Side-chain variation in a minibinder directed at a TFIIS-type domain-containing protein

The target was a TFIIS-type domain-containing protein from Flavobacteriaceae, represented by a sequence that may be one domain of it: MIDSIISGWRNFIDKSEVTEKVAMKRASICAQCEYAKKGKLLLFLKDSLSEIEGMYCSDCGCPLSPKVRSNDNCPNDKW

Its site combined a largely hydrophobic helical face, bordered by charged residues, with a second nonpolar patch and neighbouring loops. The starting design was a 72-residue helical minibinder: NPLMTDKEISKGFRKVARRVLKEMGPGRSASAVMKAFLDRIEESDKYKNASPDSAIKVFSETMVEILKAVNQ

Computed backbone of the complex, before any changes:
């Protein structure tokens, strides 16, 4: 579980073309999700995927920038 | 045998984060600092008893704190 979180953060830091293609698809789904919330503590997480910048999933509690780039799945099976 | 509390996880993560920031010094990029932090947490066996929900929350908070420290 923590290894999946770490993977997402590594992919957010060291972006690749393949990872970003997956992240773009997931980000568009999360941007329309009822669980996506803005986090006040997340203001420093800059992301080129602006639709999820500074946001977290209120279901799993994870910031969306690393979450959409992780080896984990959406807790509501949307991706 | 009990699971780590949020406070125990936070104390450990913040200690590692502060050590990384001190060792790398000023002028290091946010990416370099975050990568060093991730390497140390991944190498540790200490946190494998942390609940997934607690670990995700505290990890995310600590990474934000690192980003704040680097951007000052």
């Amino acid at each position: 579980m923590i290894d999946s979180i770490i993977s997402g953060w590594r992919n957010f830091i060291d972006k690749s073309e393949v990872t970003e293609k997956v992240a773009m698809k997931r980000a568009s789904i999360c941007a329309q999700c009822e669980y996506a919330k803005k986090g006040k503590l997340l203001l420093f997480l800059k992301d080129s995927l602006s639709e999820i910048e500074g946001m977290y999933c209120s279901d799993c509690g994870c910031p969306l920038s690393p979450k959409v780039r992780s080896n984990d799945n959406c807790p509501n099976d949307k991706w | 045998n009990p699971l780590m509390t949020d406070k125990e996880i936070s104390k450990g993560f913040r200690k590692v984060a502060r050590r990384v920031l001190k060792e790398m010094g000023p002028g290091r990029s946010a990416s370099a600092v975050m990568k060093a932090f991730l390497d140390r947490i991944e190498e540790s066996d200490k946190y494998k008893n942390a609940s997934p929900d607690s670990a995700i929350k505290v990890f995310s908070e600590t990474m934000v704190e690192i980003l704040k420290a680097v951007n000052q």

Binder helix 2 lay against target Ile6, Trp9, Arg10, Ile13 and Asp14, while helix 3 extended from the target's N-terminus to the patch around Leu41, Leu42 and Phe44. All structures and changes in binding described here were computed, and none was measured. Each mutant was made from, and compared with, the current lead, initially the starting design.

The binder mutation Asn71Leu, at the end of helix 3, was predicted to be tolerated. Asn71 had only grazed target Phe44, and leucine made no lasting contact, so the added hydrophobicity apparently went unused. The mutation was not retained.

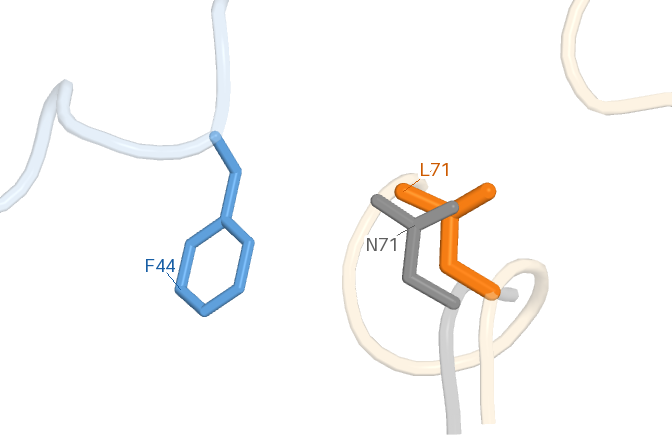
Asn71Leu beside target Phe44, with the old side chain in gray, the new one in orange and the target in blue. These views use one predicted model apiece and draw its polar contacts as dashes; the description keeps to bonds found in a majority of the models.

Phe59Trp, in helix 3, was predicted to be damaging and was set aside. Phenylalanine had rested against target Ile5, Ile6 and Trp9, whereas the mutant could not be placed reliably. The larger indole may not have fitted among these residues.

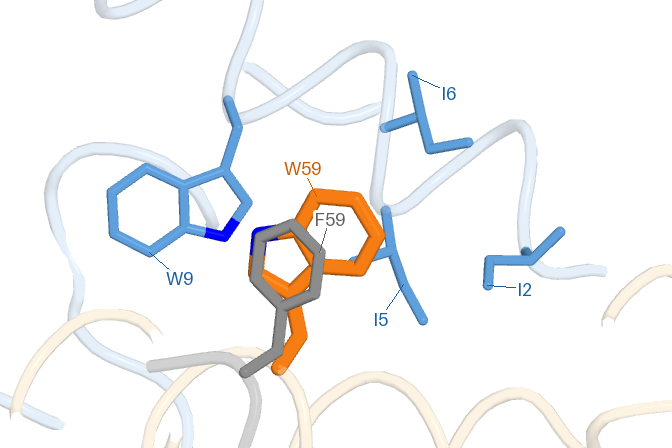
Phe59Trp with target Ile2, Ile5, Ile6 and Trp9.

In helix 2, the prediction for Glu42Ile was also damaging. Glutamate had lain against target Ile6 and formed a salt bridge with Arg10, despite the nearby like charge of Asp3. No dependable bound arrangement emerged for the mutant, possibly because isoleucine offered the arginine no polar partner.

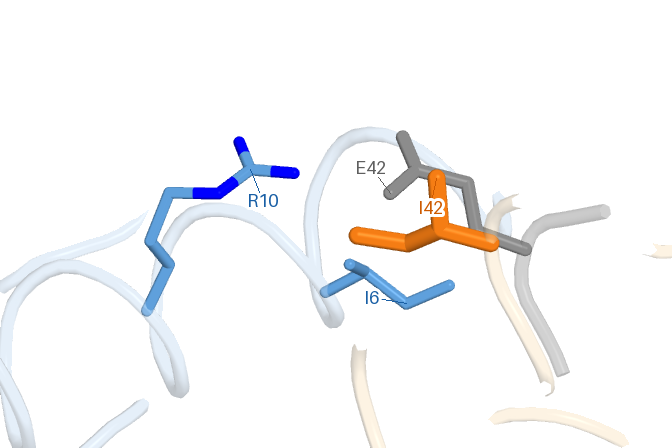
Glu42Ile with target Ile6 and Arg10.

Leu38Tyr, one turn earlier in that helix, was predicted to be damaging. Leucine had nestled among target Ile6, Trp9 and Arg10, and with tyrosine the binding geometry became uncertain. A long, rigid ring bearing a hydroxyl was probably a poor match for that space.

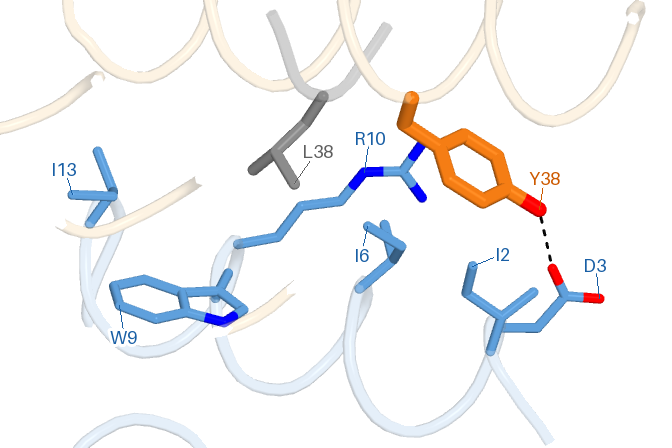
Leu38Tyr among target Ile2, Asp3, Ile6, Trp9, Arg10 and Ile13.

Ser10Thr, in helix 1, was expected to be tolerated. Neither side chain engaged the target consistently, which likely explained why an extra methyl group mattered little. The starting design remained the current lead.

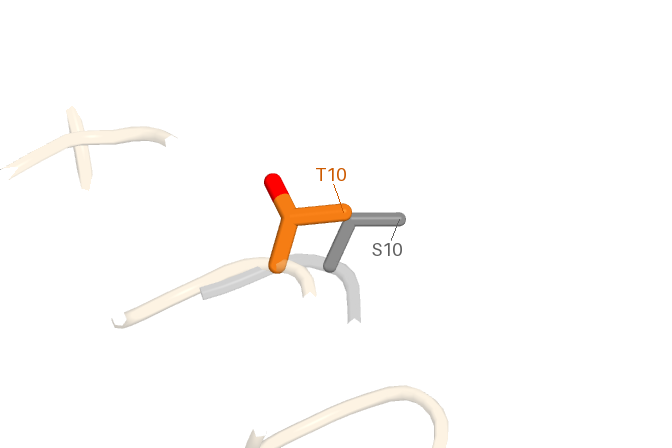
Ser10Thr, with no target residue near enough to be drawn.

A damaging effect was predicted for Phe59Glu. The ring's contacts with target Ile5, Ile6 and Trp9 gave way to an unresolved placement, and the mutant was dropped. Burying a carboxylate on this nonpolar surface would presumably strip it of water without supplying a countercharge.

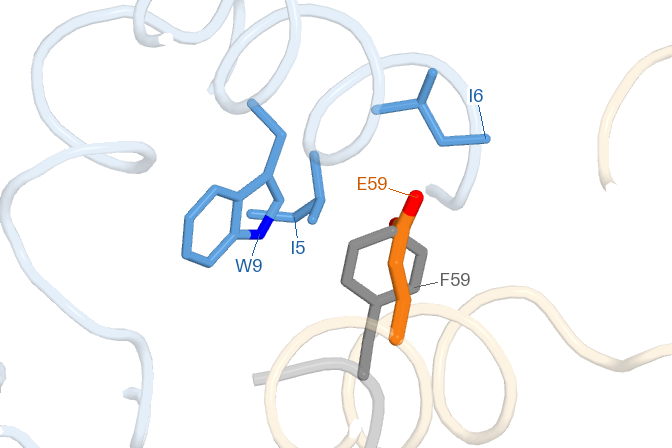
Phe59Glu with target Ile5, Ile6 and Trp9.

Glu42Lys and Leu67Phe, introduced together, were predicted to be damaging. Binder Glu42 had paired with target Arg10, and Leu67, in helix 3, had leaned on target Phe44 and Leu45. Neither replacement could be positioned with confidence. Repulsion from the arginine and crowding by the new ring were both plausible, but their effects could not be separated.

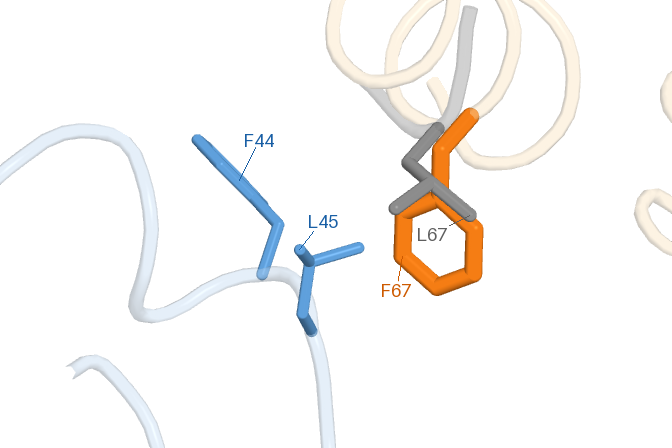
Leu67Phe with target Phe44 and Leu45.

Phe59Met was predicted to be highly advantageous, and this mutant became the current lead. Methionine kept the contacts with target Ile5 and Trp9 but gave up that with Ile6. Elsewhere, binder Lys35 gained packing against target Asp14, and binder Lys48 formed a salt bridge with target Asp3. A slimmer, flexible, still nonpolar side chain may have let the helices settle more comfortably, a reading consistent with the results for tryptophan and glutamate.

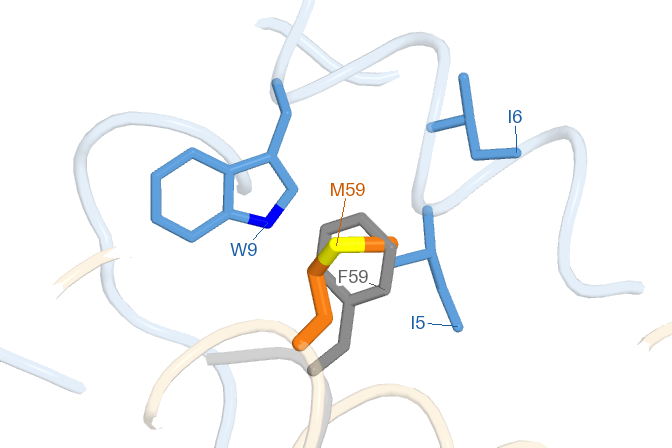
Phe59Met with target Ile5, Ile6 and Trp9.

On this background, Ser60Tyr in helix 3 was predicted to be tolerated and was not carried forward. Serine had touched target Pro63. Tyrosine additionally reached target Leu41, Leu42 and Leu45 and hydrogen-bonded to the backbone of the first two. Binder Leu67, however, lost its contact with target Leu45, so the ring may partly have replaced existing packing.

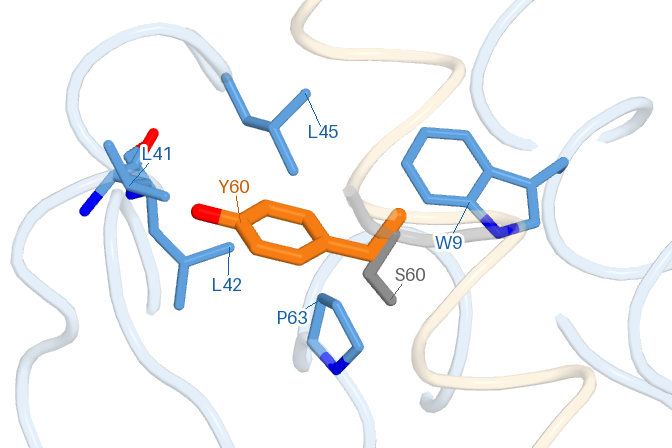
Ser60Tyr with target Trp9, Leu41, Leu42, Leu45 and Pro63.

For Leu38Gly, the predicted effect was severely damaging. Glycine removed the side chain that had filled the space between target Ile6, Trp9 and Arg10, and no trustworthy placement was obtained. Both the resulting cavity and the low helix propensity of glycine could have contributed.

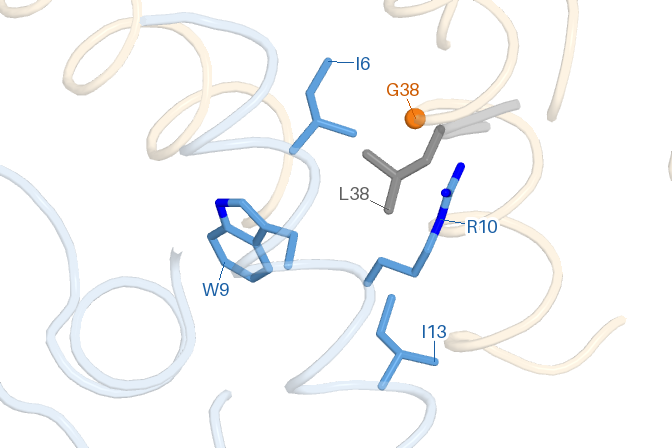
Leu38Gly with target Ile6, Trp9, Arg10 and Ile13.

The combination of Leu38Phe and Glu42Lys was predicted to be damaging. Phenylalanine preserved the contacts of leucine and added target Ile13, while lysine stayed against target Ile6 but lost the salt bridge to Arg10. Binder Met34, Lys48 and Ala55 also lost their interactions with target Trp9, Asp3 and Ile2, respectively. This suggested a wider shift of the interface, which could not be assigned to either mutation alone.

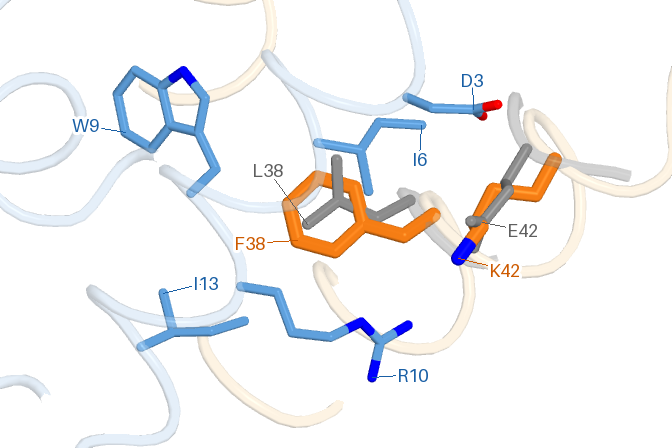
Leu38Phe and Glu42Lys with target Asp3, Ile6, Trp9, Arg10 and Ile13.

Pairing Leu38Tyr with Met63Phe was predicted to be very damaging. The original residues had met target Trp9 from helices 2 and 3, and the double mutant had no well-defined bound position. The added rings may have crowded the tryptophan, although the share due to Met63Phe was unknown.

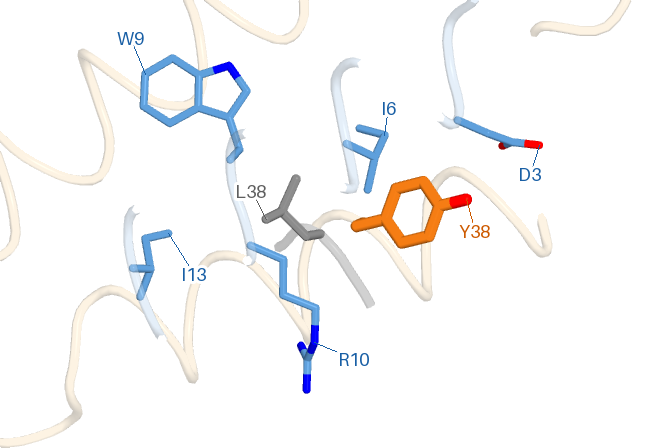
Leu38Tyr with target Asp3, Ile6, Trp9, Arg10 and Ile13.

Asn71Trp was predicted to be tolerated, leaving the current lead unchanged. The indole lay against target Phe44, which asparagine had scarcely reached. Together with the leucine mutant, this suggested that the peripheral position had little influence even when it made contact.

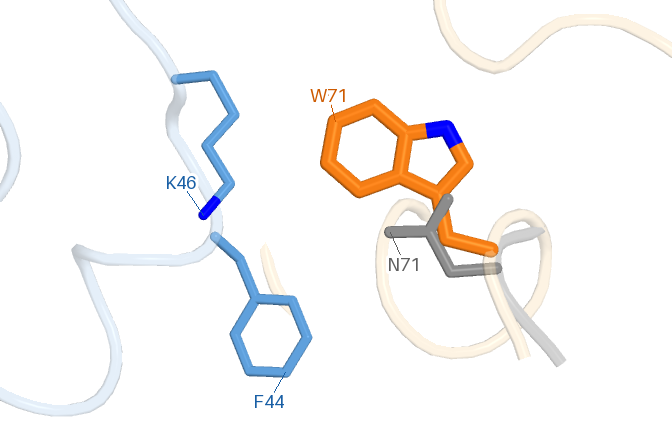
Asn71Trp with target Phe44 and Lys46.

A strongly damaging outcome was predicted for Asp39Glu with Met59Leu. In helix 2, Asp39 had formed a salt bridge with target Arg10, which the longer glutamate only brushed. Leucine contacted target Ile5 and Trp9 as methionine had, but the bridge from binder Lys48 to target Asp3 disappeared. Poorer charge pairing offered one explanation, though a cost from the branched shape of leucine could not be excluded.

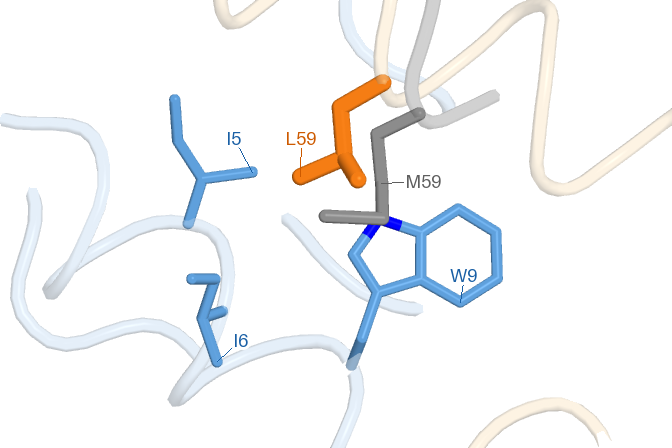
Met59Leu with target Ile5, Ile6 and Trp9.

Glu42His was predicted to be tolerated and was not adopted. Histidine remained against target Ile6, exchanged the salt bridge with Arg10 for a hydrogen bond, and removed the negative charge near Asp3. Set beside the isoleucine and lysine mutants, this implied that a polar link to the arginine mattered more than an acidic group as such.

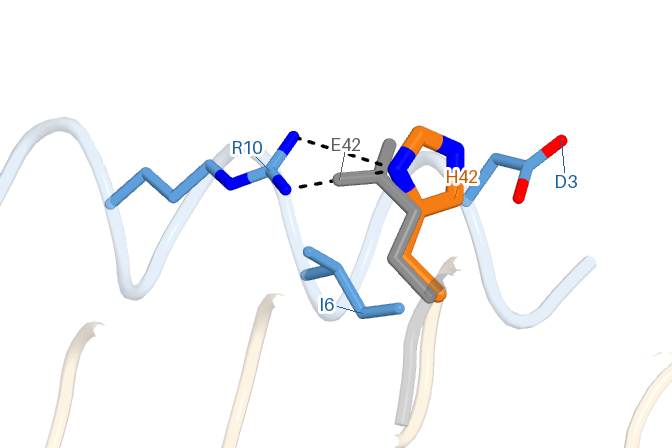
Glu42His with target Asp3, Ile6 and Arg10.

Ser60Thr was predicted to be advantageous and joined Met59 in the current lead. Threonine, like serine, sat against target Pro63, so the contacts did not explain the gain. Its methyl group may have tightened the local fit without the encroachment on neighbours suggested for tyrosine.

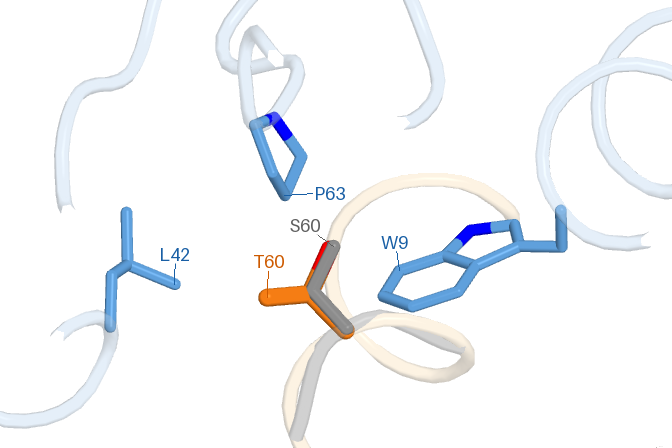
Ser60Thr with target Trp9, Leu42 and Pro63.

Asp53Lys and Leu67Ile, both in helix 3, were together predicted to be advantageous, and both were kept. Asp53 had made glancing contact with target Cys60, and lysine lightly touched target Asp59 as well. Isoleucine retained the contact with target Phe44 but not Leu45. A positive charge near the loop's aspartate may have helped, as may the altered packing, but neither mutation was examined alone.

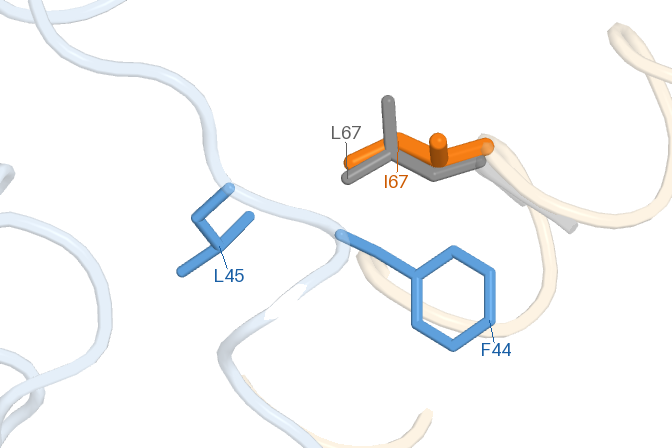
Leu67Ile with target Phe44 and Leu45.

The best design overall carried Asp53Lys, Phe59Met, Ser60Thr and Leu67Ile. Its interface was modelled with confidence, and the combined mutations were predicted to be highly advantageous relative to the start. Its sequence was: NPLMTDKEISKGFRKVARRVLKEMGPGRSASAVMKAFLDRIEESDKYKNASPKSAIKVMTETMVEIIKAVNQ

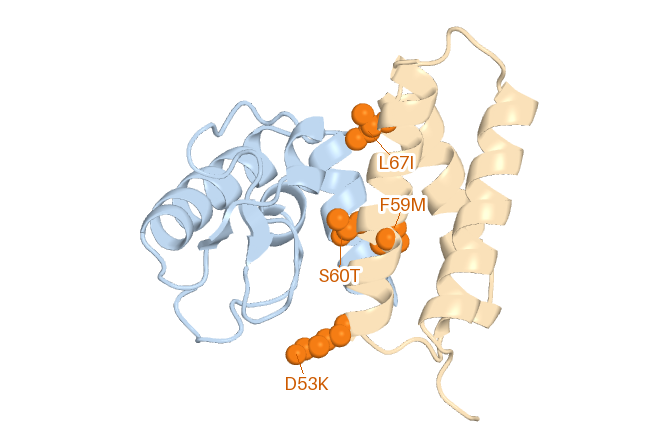
The final complex, with the target in pale blue, the binder in pale orange and the side chains that differ from the start as orange spheres.

Overall, the predictions favored a binder that covered target Ile5, Ile6, Trp9 and Ile13 with medium-sized nonpolar side chains, supplied by Met34, Leu38, Ile56, Met59 and Met63. Methionine was preferred at position 59 and leucine at 38. Around this core, binder Lys35 paired with target Asp14, while target Arg10 was best served by binder Asp39 and either glutamate or histidine at 42. Threonine at 60 suited target Pro63, and binder Val64, Ile67 and Lys68 covered target Phe44, with Ile67 favored only as tested alongside Lys53. The predictions argued against tyrosine or glycine at 38, aromatic or acidic residues at 59, and replacements that gave up a polar link to target Arg10. Larger rings at 60 and 71 added contacts without improving predicted binding.